# Reading mutations in a minibinder for the protease Prp

The target is the ribosomal processing cysteine protease Prp from Mageeibacillus indolicus.

Target sequence: MITVTFHSLAAESQLNGFSLVGHAGYAKPGQPDIVCAALTALSTGTIGTLQDILQVPIAYEVEDGNIACMVRTDGLDAGKLHDVDLILRSLQLAVQQIELSYGDEYVKIN

Starting binder sequence: GSSSMSLVELMELADKLQKKYGLAVVVTADEEGKISVWMAPPEYAFNFSEEYAVKLSEEDEEILEEMAESLQEIYAKSAQ

Computed backbone of the complex, before any changes:
């Protein structure tokens, strides 16, 4: 199972990070896991959007069974804060669709 | 100190400390990948400086929690 967590500031008014922990276990060992592949693509694509397109400061980690990203929000103007929140909520929606499609035994939002 | 925490573990701790102590807690990395934890009053979550925020390079859960507790008391007095 992959546990997906979204992090926020200011009493959940502003998303600033996410993490994915574990493995889906959808495929047999040694075979490609399409659920893991989908979540890796979505999460690393989101990291790339934040870093390379929006160009906001982030901390991130991409390892087997451990993907995390946190945005440093201090000093960002209202437009950048809006864009960060929107990008992270877009990821959240995409993960919710995967959870609905495959079941919470493989992917769960915490 | 204990073993260093991963970024995921620090982010989970940061979330717990924010909820438990009513602080803004942010994890950052520098160009070399060195992790720092910032703690500030929640009203400064989006615009803090070293005058209002405490920067910690330690990744020890016990030390981070003790600091959060102390800062909660300090900021609570300032909010009166």
């Amino acid at each position: 199972m992959i546990t997906v967590t979204f992090h926020s500031l200011a009493a959940e008014s502003q998303l600033n990070g996410f993490s994915l922990v574990g493995h889906a276990g959808y495929a047999k060992p040694g075979q490609p896991d399409i659920v893991c592949a989908a979540l890796t693509a979505l999460s690393t694509g989101t990291i790339g959007t934040l870093q390379d397109i929006l160009q906001v400061p982030i901390a991130y980690e991409v390892e087997d069974g451990n993907i995390a990203c946190m945005v440093r929000t201090d000093g960002l103007d209202a437009g950048k804060l809006h864009d960060v929140d929107l990008i992270l909520r877009s990821l959240q929606l995409a993960v919710q669709q995967i959870e609905l499609s495959y079941g919470d035994e493989y992917v769960k939002i915490n | 100190g204990s073993s260093s925490m991963s970024l995921v573990e620090l982010m989970e701790l940061a979330d717990k400390l924010q909820k438990k102590y009513g602080l803004a807690v942010v994890v950052t990395a520098d160009e070399e990948g060195k992790i720092s934890v910032w703690m500030a009053p929640p009203e400064y979550a989006f615009n803090f400086s070293e005058e209002y925020a405490v920067k910690l390079s330690e990744e020890d859960e016990e030390i981070l929690e003790e600091m959060a507790e102390s800062l909660q008391e300090i900021y609570a007095k300032s909010a009166q």

All structures and effects described here come from a prediction model and may not reflect real binding.

## Variant 1

Q: Give a verdict on the binder mutations L7R+V8H: tighter, looser, or same predicted binding?

A: Looser, so the starting design remains the parent sequence, the best so far. In the binder's first helix, L7 lies against target A59, Y60, E61 and A68, while V8 meets target S19, V21 and N66. The variant cannot be placed reliably, perhaps because larger, polar side chains suit this partly nonpolar surface poorly.

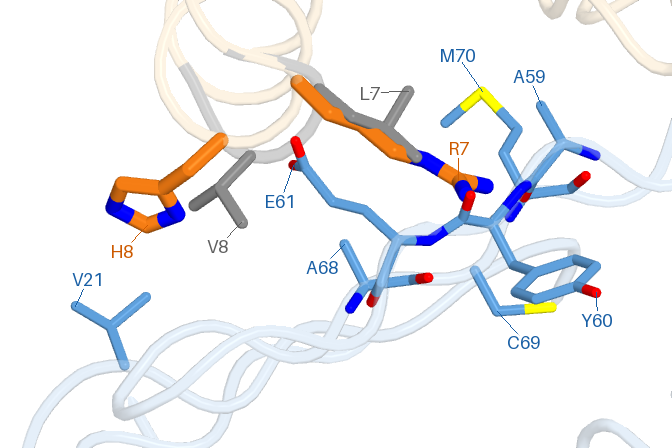
L7R+V8H overlaid on the parent pose near target V21, A59, E61 and A68, with old side chains gray, new ones orange and target residues blue. In every panel, a dashed line is a polar contact in that particular model; a bond that most other predictions lack is treated as absent in the text.

## Variant 2

Q: What happens to binding in the E12W+F48V variant?

A: It likely goes down. Binder E12 only grazes target H7, and binder F48, in a loop, rests on target D74. No dependable complex emerges, and either the added bulk at 12 or the lost ring at 48 could be responsible.

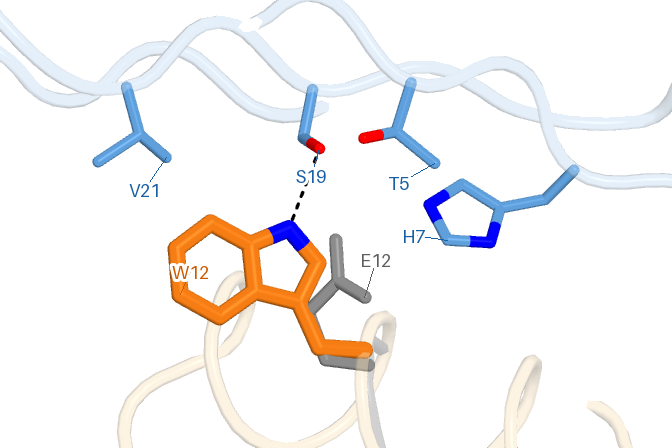
E12W with target T5, H7, S19 and V21.

## Variant 3

Q: Is binding to the target preserved in the V8A+E12K variant?

A: Essentially preserved, by prediction, and the parent sequence stays. Binder A8 only brushes target S19, V21 and N66, where valine made fuller contact, along with E61 and A68. Binder K12 skims target H7 just as glutamate did. A smaller side chain at 8 and a reversed charge at 12 seem tolerable together.

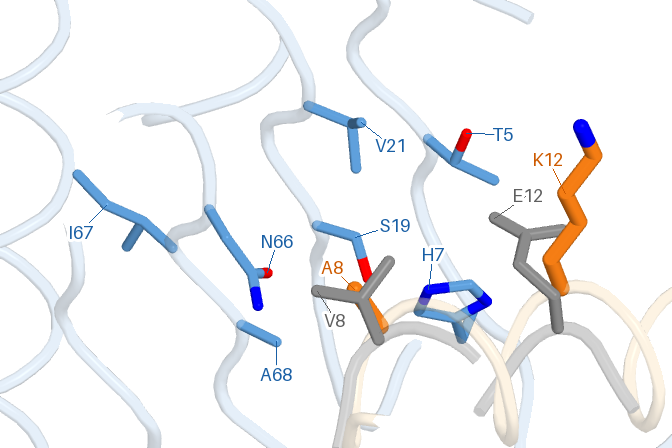
V8A+E12K with target H7, S19, V21, N66 and A68.

## Variant 4

Q: Does L7A+E12P give tighter, looser, or the same predicted binding?

A: Looser, with no trustworthy binding arrangement. Alanine removes most of the binder side chain that covered target A59, Y60, E61 and A68. Proline at 12 also removes a backbone hydrogen-bond donor within the first helix, so either mutation could be the cause.

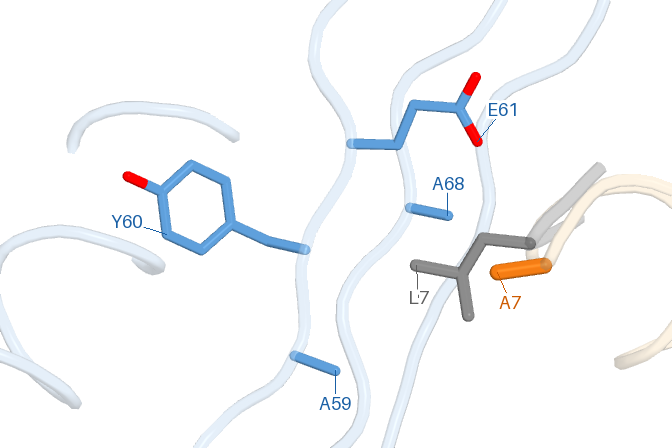
L7A with target A59, Y60, E61 and A68.

## Variant 5

Q: What happens to binding in the Q18W+F48K variant?

A: It likely goes up a great deal, and this becomes the parent sequence. Binder W18 keeps glutamine's hydrogen bond to the backbone of target S8 and adds contact with the loop residues L9, A10 and A11. Binder K48 meets target D74 as phenylalanine did, now with a complementary charge.

The binder also shifts. Its L7 reaches target C69 and M70, and its D15 hydrogen-bonds to target H7. Meanwhile, binder V8 leaves target N66, and binder M11 leaves target G17 and F18. Tryptophan's broad ring covering a nonpolar loop is a plausible explanation, but the two mutations are not separated.

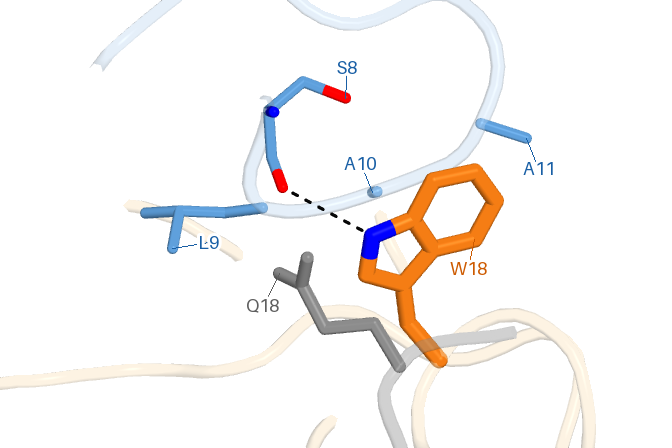
Q18W with target S8, L9, A10 and A11.

## Variant 6

Q: Is binding preserved in the L7K+Y75F variant?

A: No, it is predicted to fall sharply, and the binder's placement becomes uncertain. Lysine brings a charge to where binder L7 touches target A59, A68, C69 and M70. In the second helix, binder Y75 lies against target I58, A59 and R72, and phenylalanine removes its hydroxyl. Either change may be costly.

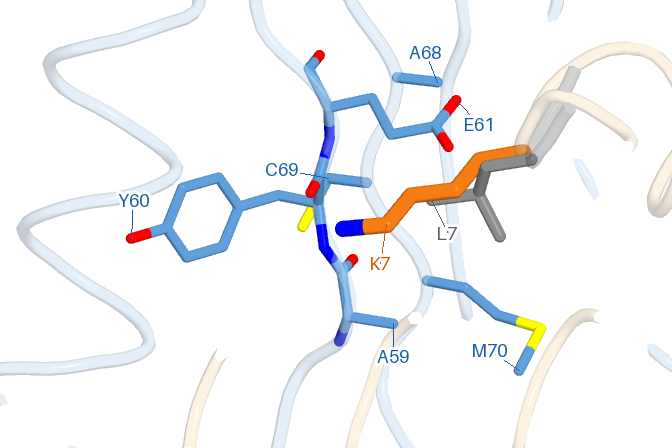
L7K overlaid on the parent pose, with target A59, E61, A68 and M70.

## Variant 7

Q: Give a verdict on M11I+D15W: tighter, looser, or same predicted binding?

A: Much looser, with no credible complex. Binder M11 fits against target H7, C69 and M70, and branched isoleucine may not reproduce its flexible reach. Tryptophan at 15 replaces the small acidic group that hydrogen-bonds to target H7. Both mutations thus disturb neighbors of the same histidine.

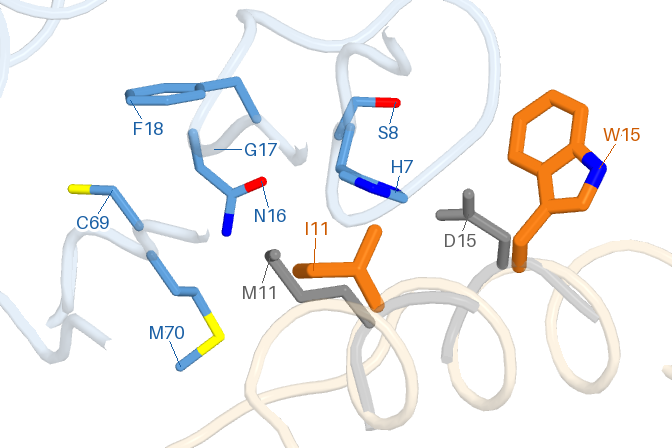
M11I+D15W overlaid on the parent pose, with target H7, G17, C69 and M70.

## Variant 8

Q: What happens to binding in the D15S+V25M variant?

A: It likely drops steeply, and the model cannot settle on a placement. Serine may be too short to keep binder D15's hydrogen bond to target H7. Binder V25, in the first strand, touches target L9 and pairs with it backbone to backbone. Methionine could keep that bond in principle, but is longer and favors strands less.

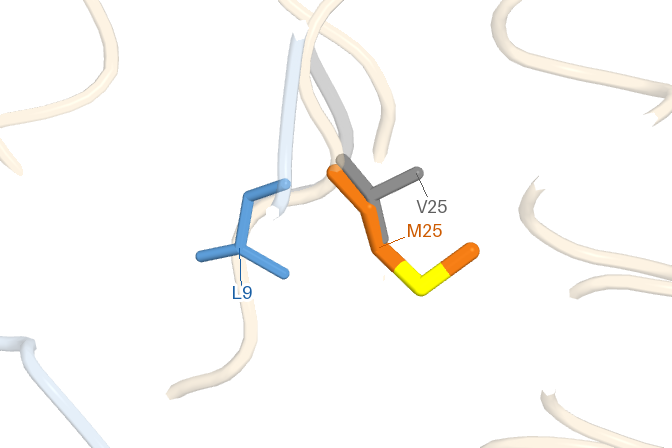
V25M overlaid on the parent pose, with target L9.

## Variant 9

Q: Is binding to the target preserved in the L7D+V25A variant?

A: No, a large loss is expected, and the docking is unreliable. Aspartate at binder position 7 puts a negative charge by target E61 and nonpolar A59, A68 and M70. Alanine at 25 leaves less side chain to cover target L9. Both could give up hydrophobic contact.

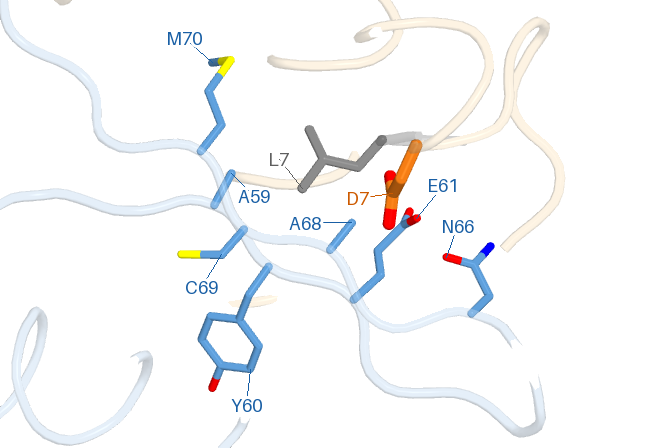
L7D overlaid on the parent pose, with target A59, E61, A68 and M70.

## Variant 10

Q: Does V8E+A24V give tighter, looser, or the same predicted binding?

A: Far looser, without a convincing bound structure. Binder V8 sits on target S19 and V21, where glutamate's charge might be hard to accommodate. Binder A24 only skirts target L9 and A10, and valine could crowd the start of the binder's strand.

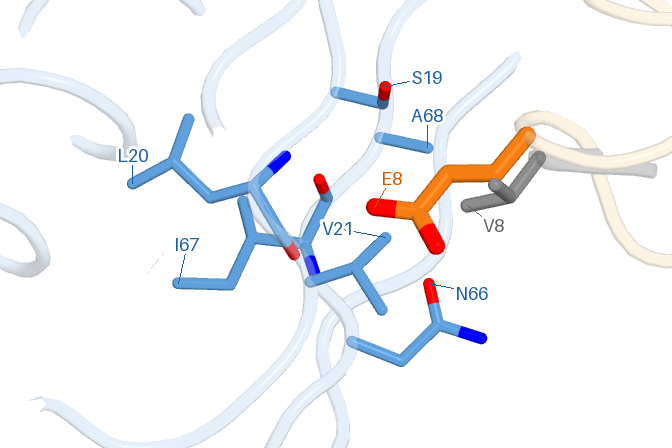
V8E overlaid on the parent pose, with target S19, V21, N66 and A68.

## Variant 11

Q: What happens to binding in the L7E+Y75D variant?

A: It likely falls a long way, with the binder's position left unresolved. Binder L7 and Y75 both touch target A59 and cover nonpolar neighbors such as M70 and I58. Two acids here would trade that coverage for charges that prefer water, one of them near target E61.

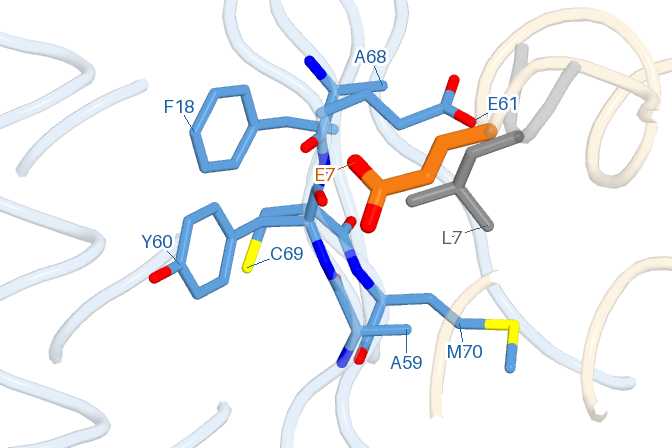
L7E overlaid on the parent pose, with target A59, E61, A68 and M70.

## Variant 12

Q: Is binding preserved in the V8E+Y75F variant?

A: No, it is predicted to be greatly reduced, and no reliable interface forms. The binder again puts a charge where V8 met target S19 and V21, and loses the hydroxyl of Y75, which lies by target I58, A59 and R72. Each mutation has now accompanied two large losses, but neither has been tested alone.

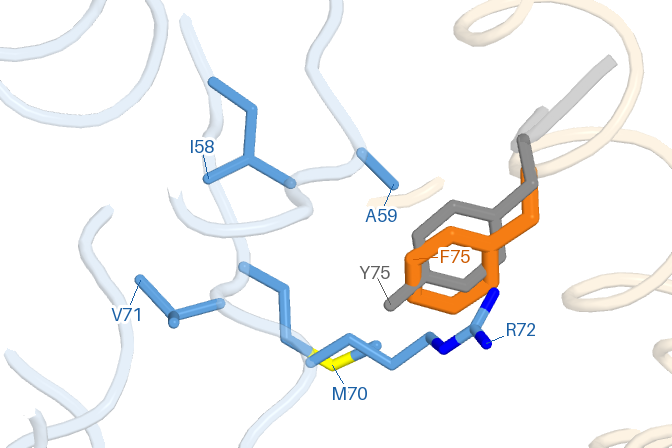
Y75F with target I58, A59, M70, V71 and R72.

## Variant 13

Q: Give a verdict on W18E+L23Y: tighter, looser, or same predicted binding?

A: Looser. Binder E18 keeps neither tryptophan's hydrogen bond to target S8 nor its coverage of L9, A10 and A11. Binder Y23 makes no lasting contact, where leucine had grazed target L9 and A10. Binder V25 also loses its backbone pairing and contact with target L9, and binder L7 leaves target M70. This suggests that W18 helps hold the loop, though L23Y may share responsibility.

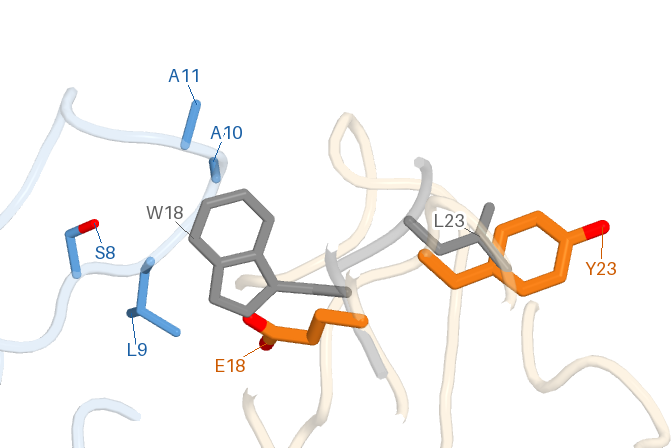
W18E+L23Y with target S8, L9, A10 and A11.

## Variant 14

Q: What happens to binding in the L7P+F46Y variant?

A: It likely decreases heavily, leaving no well-defined complex. Proline may distort the binder's first helix where L7 contacts target residues 59 to 61 and 68 to 70, and where its backbone hydrogen-bonds to target E61. Tyrosine adds a hydroxyl to binder F46, which leans on target T73 and L81. Its own effect is unclear.

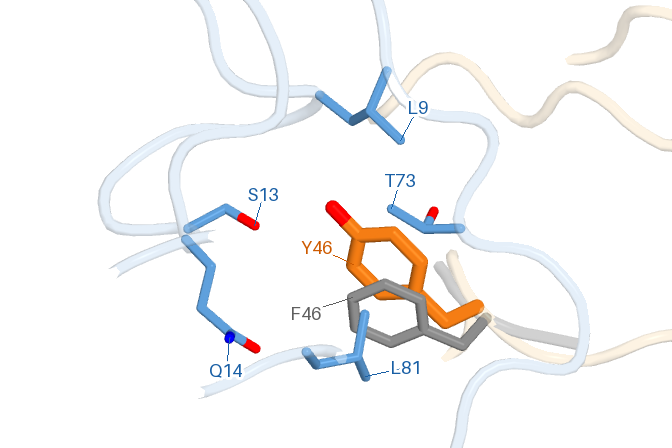
F46Y overlaid on the parent pose, with target L9, Q14, T73 and L81.

## Variant 15

Q: Is binding to the target preserved in the L10V+K16N variant?

A: Preserved and improved, by prediction, making this the new parent sequence. Binder L10 had only brushed target M70, and V10 has no consistent contact. Neither lysine nor asparagine at 16 engages the target, and binder F46 loses contact with target T73. The contacts do not explain the gain.

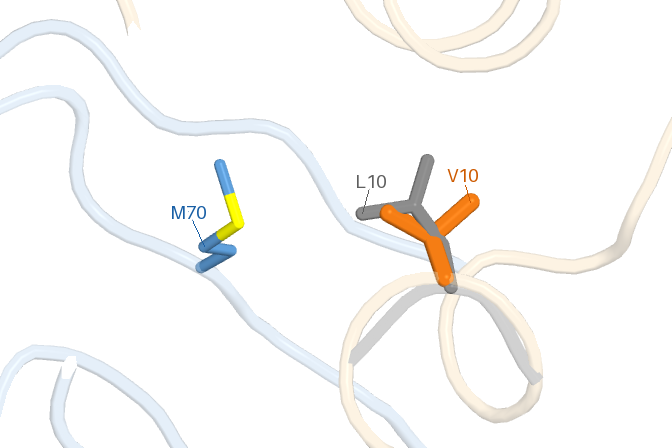
L10V with target M70.

## Variant 16

Q: Does L7M+E12G give tighter, looser, or the same predicted binding?

A: Much looser, with no dependable placement. Methionine keeps binder position 7 nonpolar, but may fit less snugly than leucine against target A59, A68 and M70. Binder E12 has little contact with target H7, yet glycine there could weaken the helix. The loss need not come from position 7.

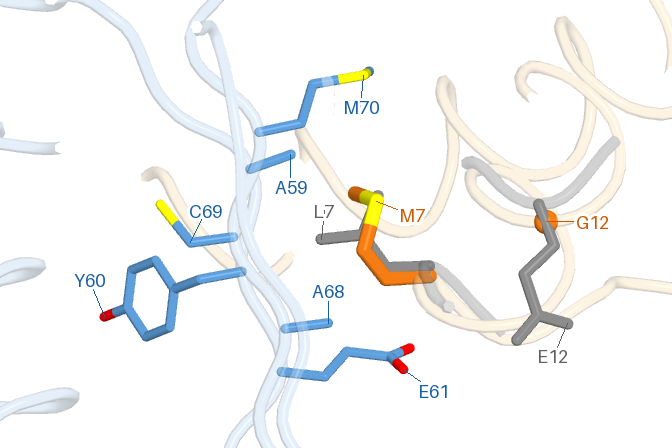
L7M+E12G with target A59, Y60, E61, A68, C69 and M70.

## Variant 17

Q: What happens to binding in the I74M+S78N variant?

A: It likely goes far down, and the predicted arrangement is unreliable. In the binder's second helix, I74 rests on target A59 and E61. Binder S78 touches target A59 and Y60, hydrogen-bonds to Y60's backbone, and bonds through its own backbone to target Q51. Either longer replacement could upset this close fit.

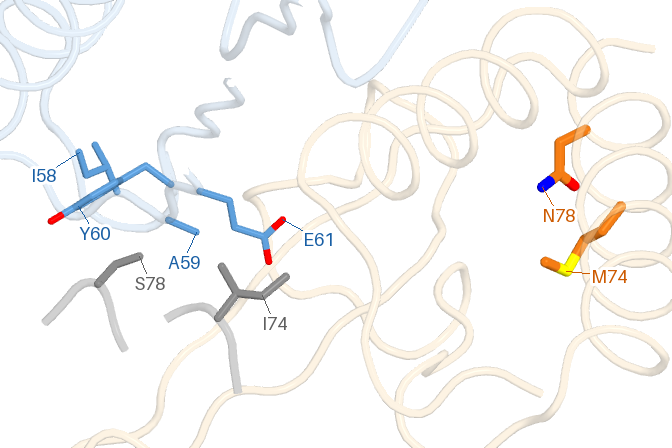
I74M+S78N overlaid on the parent pose, with target I58, A59, Y60 and E61.

## Variant 18

Q: Is binding preserved in the L13T+S78N variant?

A: Yes, and it is expected to improve, so this becomes the parent sequence. Binder N78 keeps the contact and hydrogen bond with target Y60, but not those with A59 and Q51. Position 13 stays clear of the target with either side chain. Binder M11 regains target G17, while binder D15 sits less closely on target H7 and binder Y75 loses its contact and hydrogen bond with target R72.

These changes do not clearly explain the gain. They do show that N78 can be accommodated, which points toward I74M as the problem in variant 17, unless L13T compensates here.

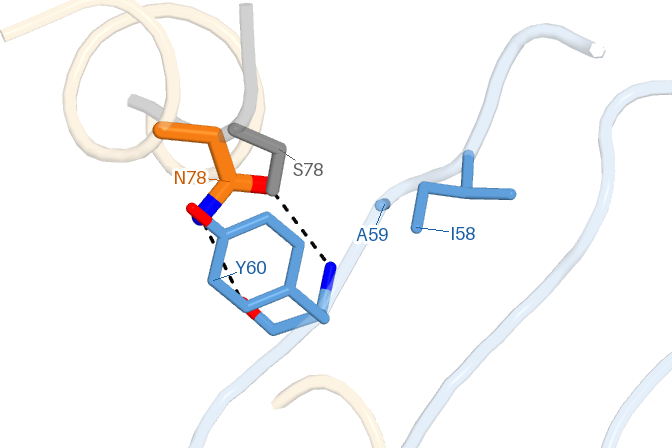
S78N with target I58, A59 and Y60.

## Variant 19

Q: Give a verdict on L7F+F46L: tighter, looser, or same predicted binding?

A: Far looser, and the binder cannot be confidently placed. A rigid ring at binder position 7 may be too bulky for leucine's place among target A59, Y60, E61, A68, C69 and M70. Leucine at 46 offers less surface than phenylalanine to target T73 and L81. Either could contribute.

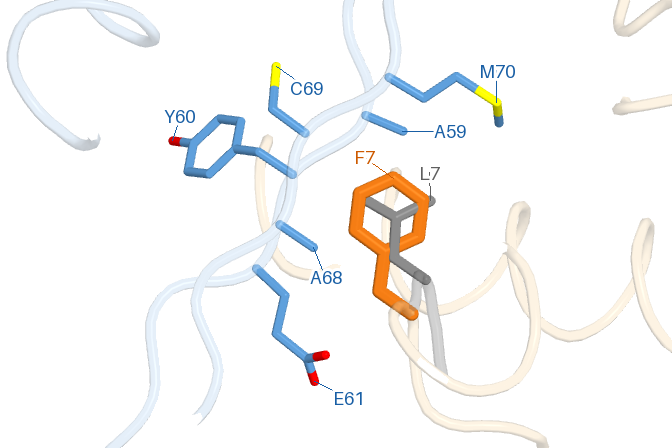
L7F with target A59, Y60, E61, A68, C69 and M70.

## What the target wants

The best design is variant 18, carrying L10V+L13T+K16N+Q18W+F48K+S78N. Its interface is modelled with confidence, and its predicted binding is far better than the start's.

Final binder sequence: GSSSMSLVEVMETADNLWKKYGLAVVVTADEEGKISVWMAPPEYAFNKSEEYAVKLSEEDEEILEEMAESLQEIYAKNAQ

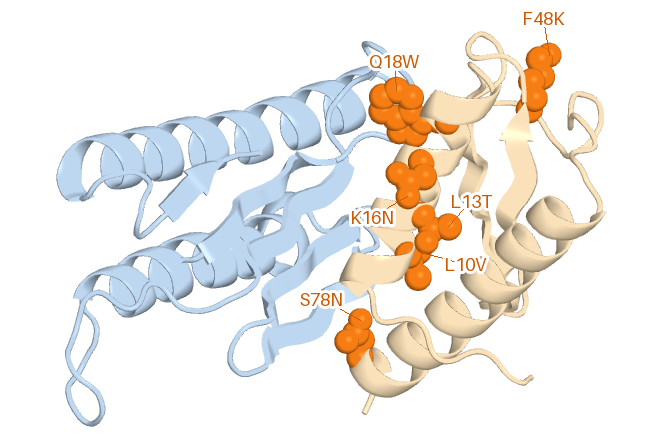
The final complex, with the target pale blue, the binder pale orange and side chains that differ from the start as orange spheres.

Every variant combines two mutations, so preferences at single positions are inferences. In the binder's first helix, the predictions favor leucine at 7 against target residues 59 to 61 and 68 to 70, since every variant replacing it fares worse. They favor a small nonpolar residue at 8 by target S19 and V21, methionine at 11 by target H7 and M70, and aspartate at 15 to hydrogen-bond with target H7.

At the target's S8 to A11 loop, they favor binder W18, which combines a hydrogen bond with a broad ring, and V25 for backbone pairing with target L9. Binder F46 supplies a ring against target T73 and L81. In the second helix, I74 and Y75 cover target I58, A59 and E61, while a small polar residue at 78 bonds to the backbone of target Y60.

The predictions argue against charges at binder positions 7, 8 and 75, acid in place of W18, and proline or glycine in the first helix. Even conservative swaps at interface positions often accompany large losses, whereas changes at 10, 13 and 16, with little or no target contact, accompany predicted gains.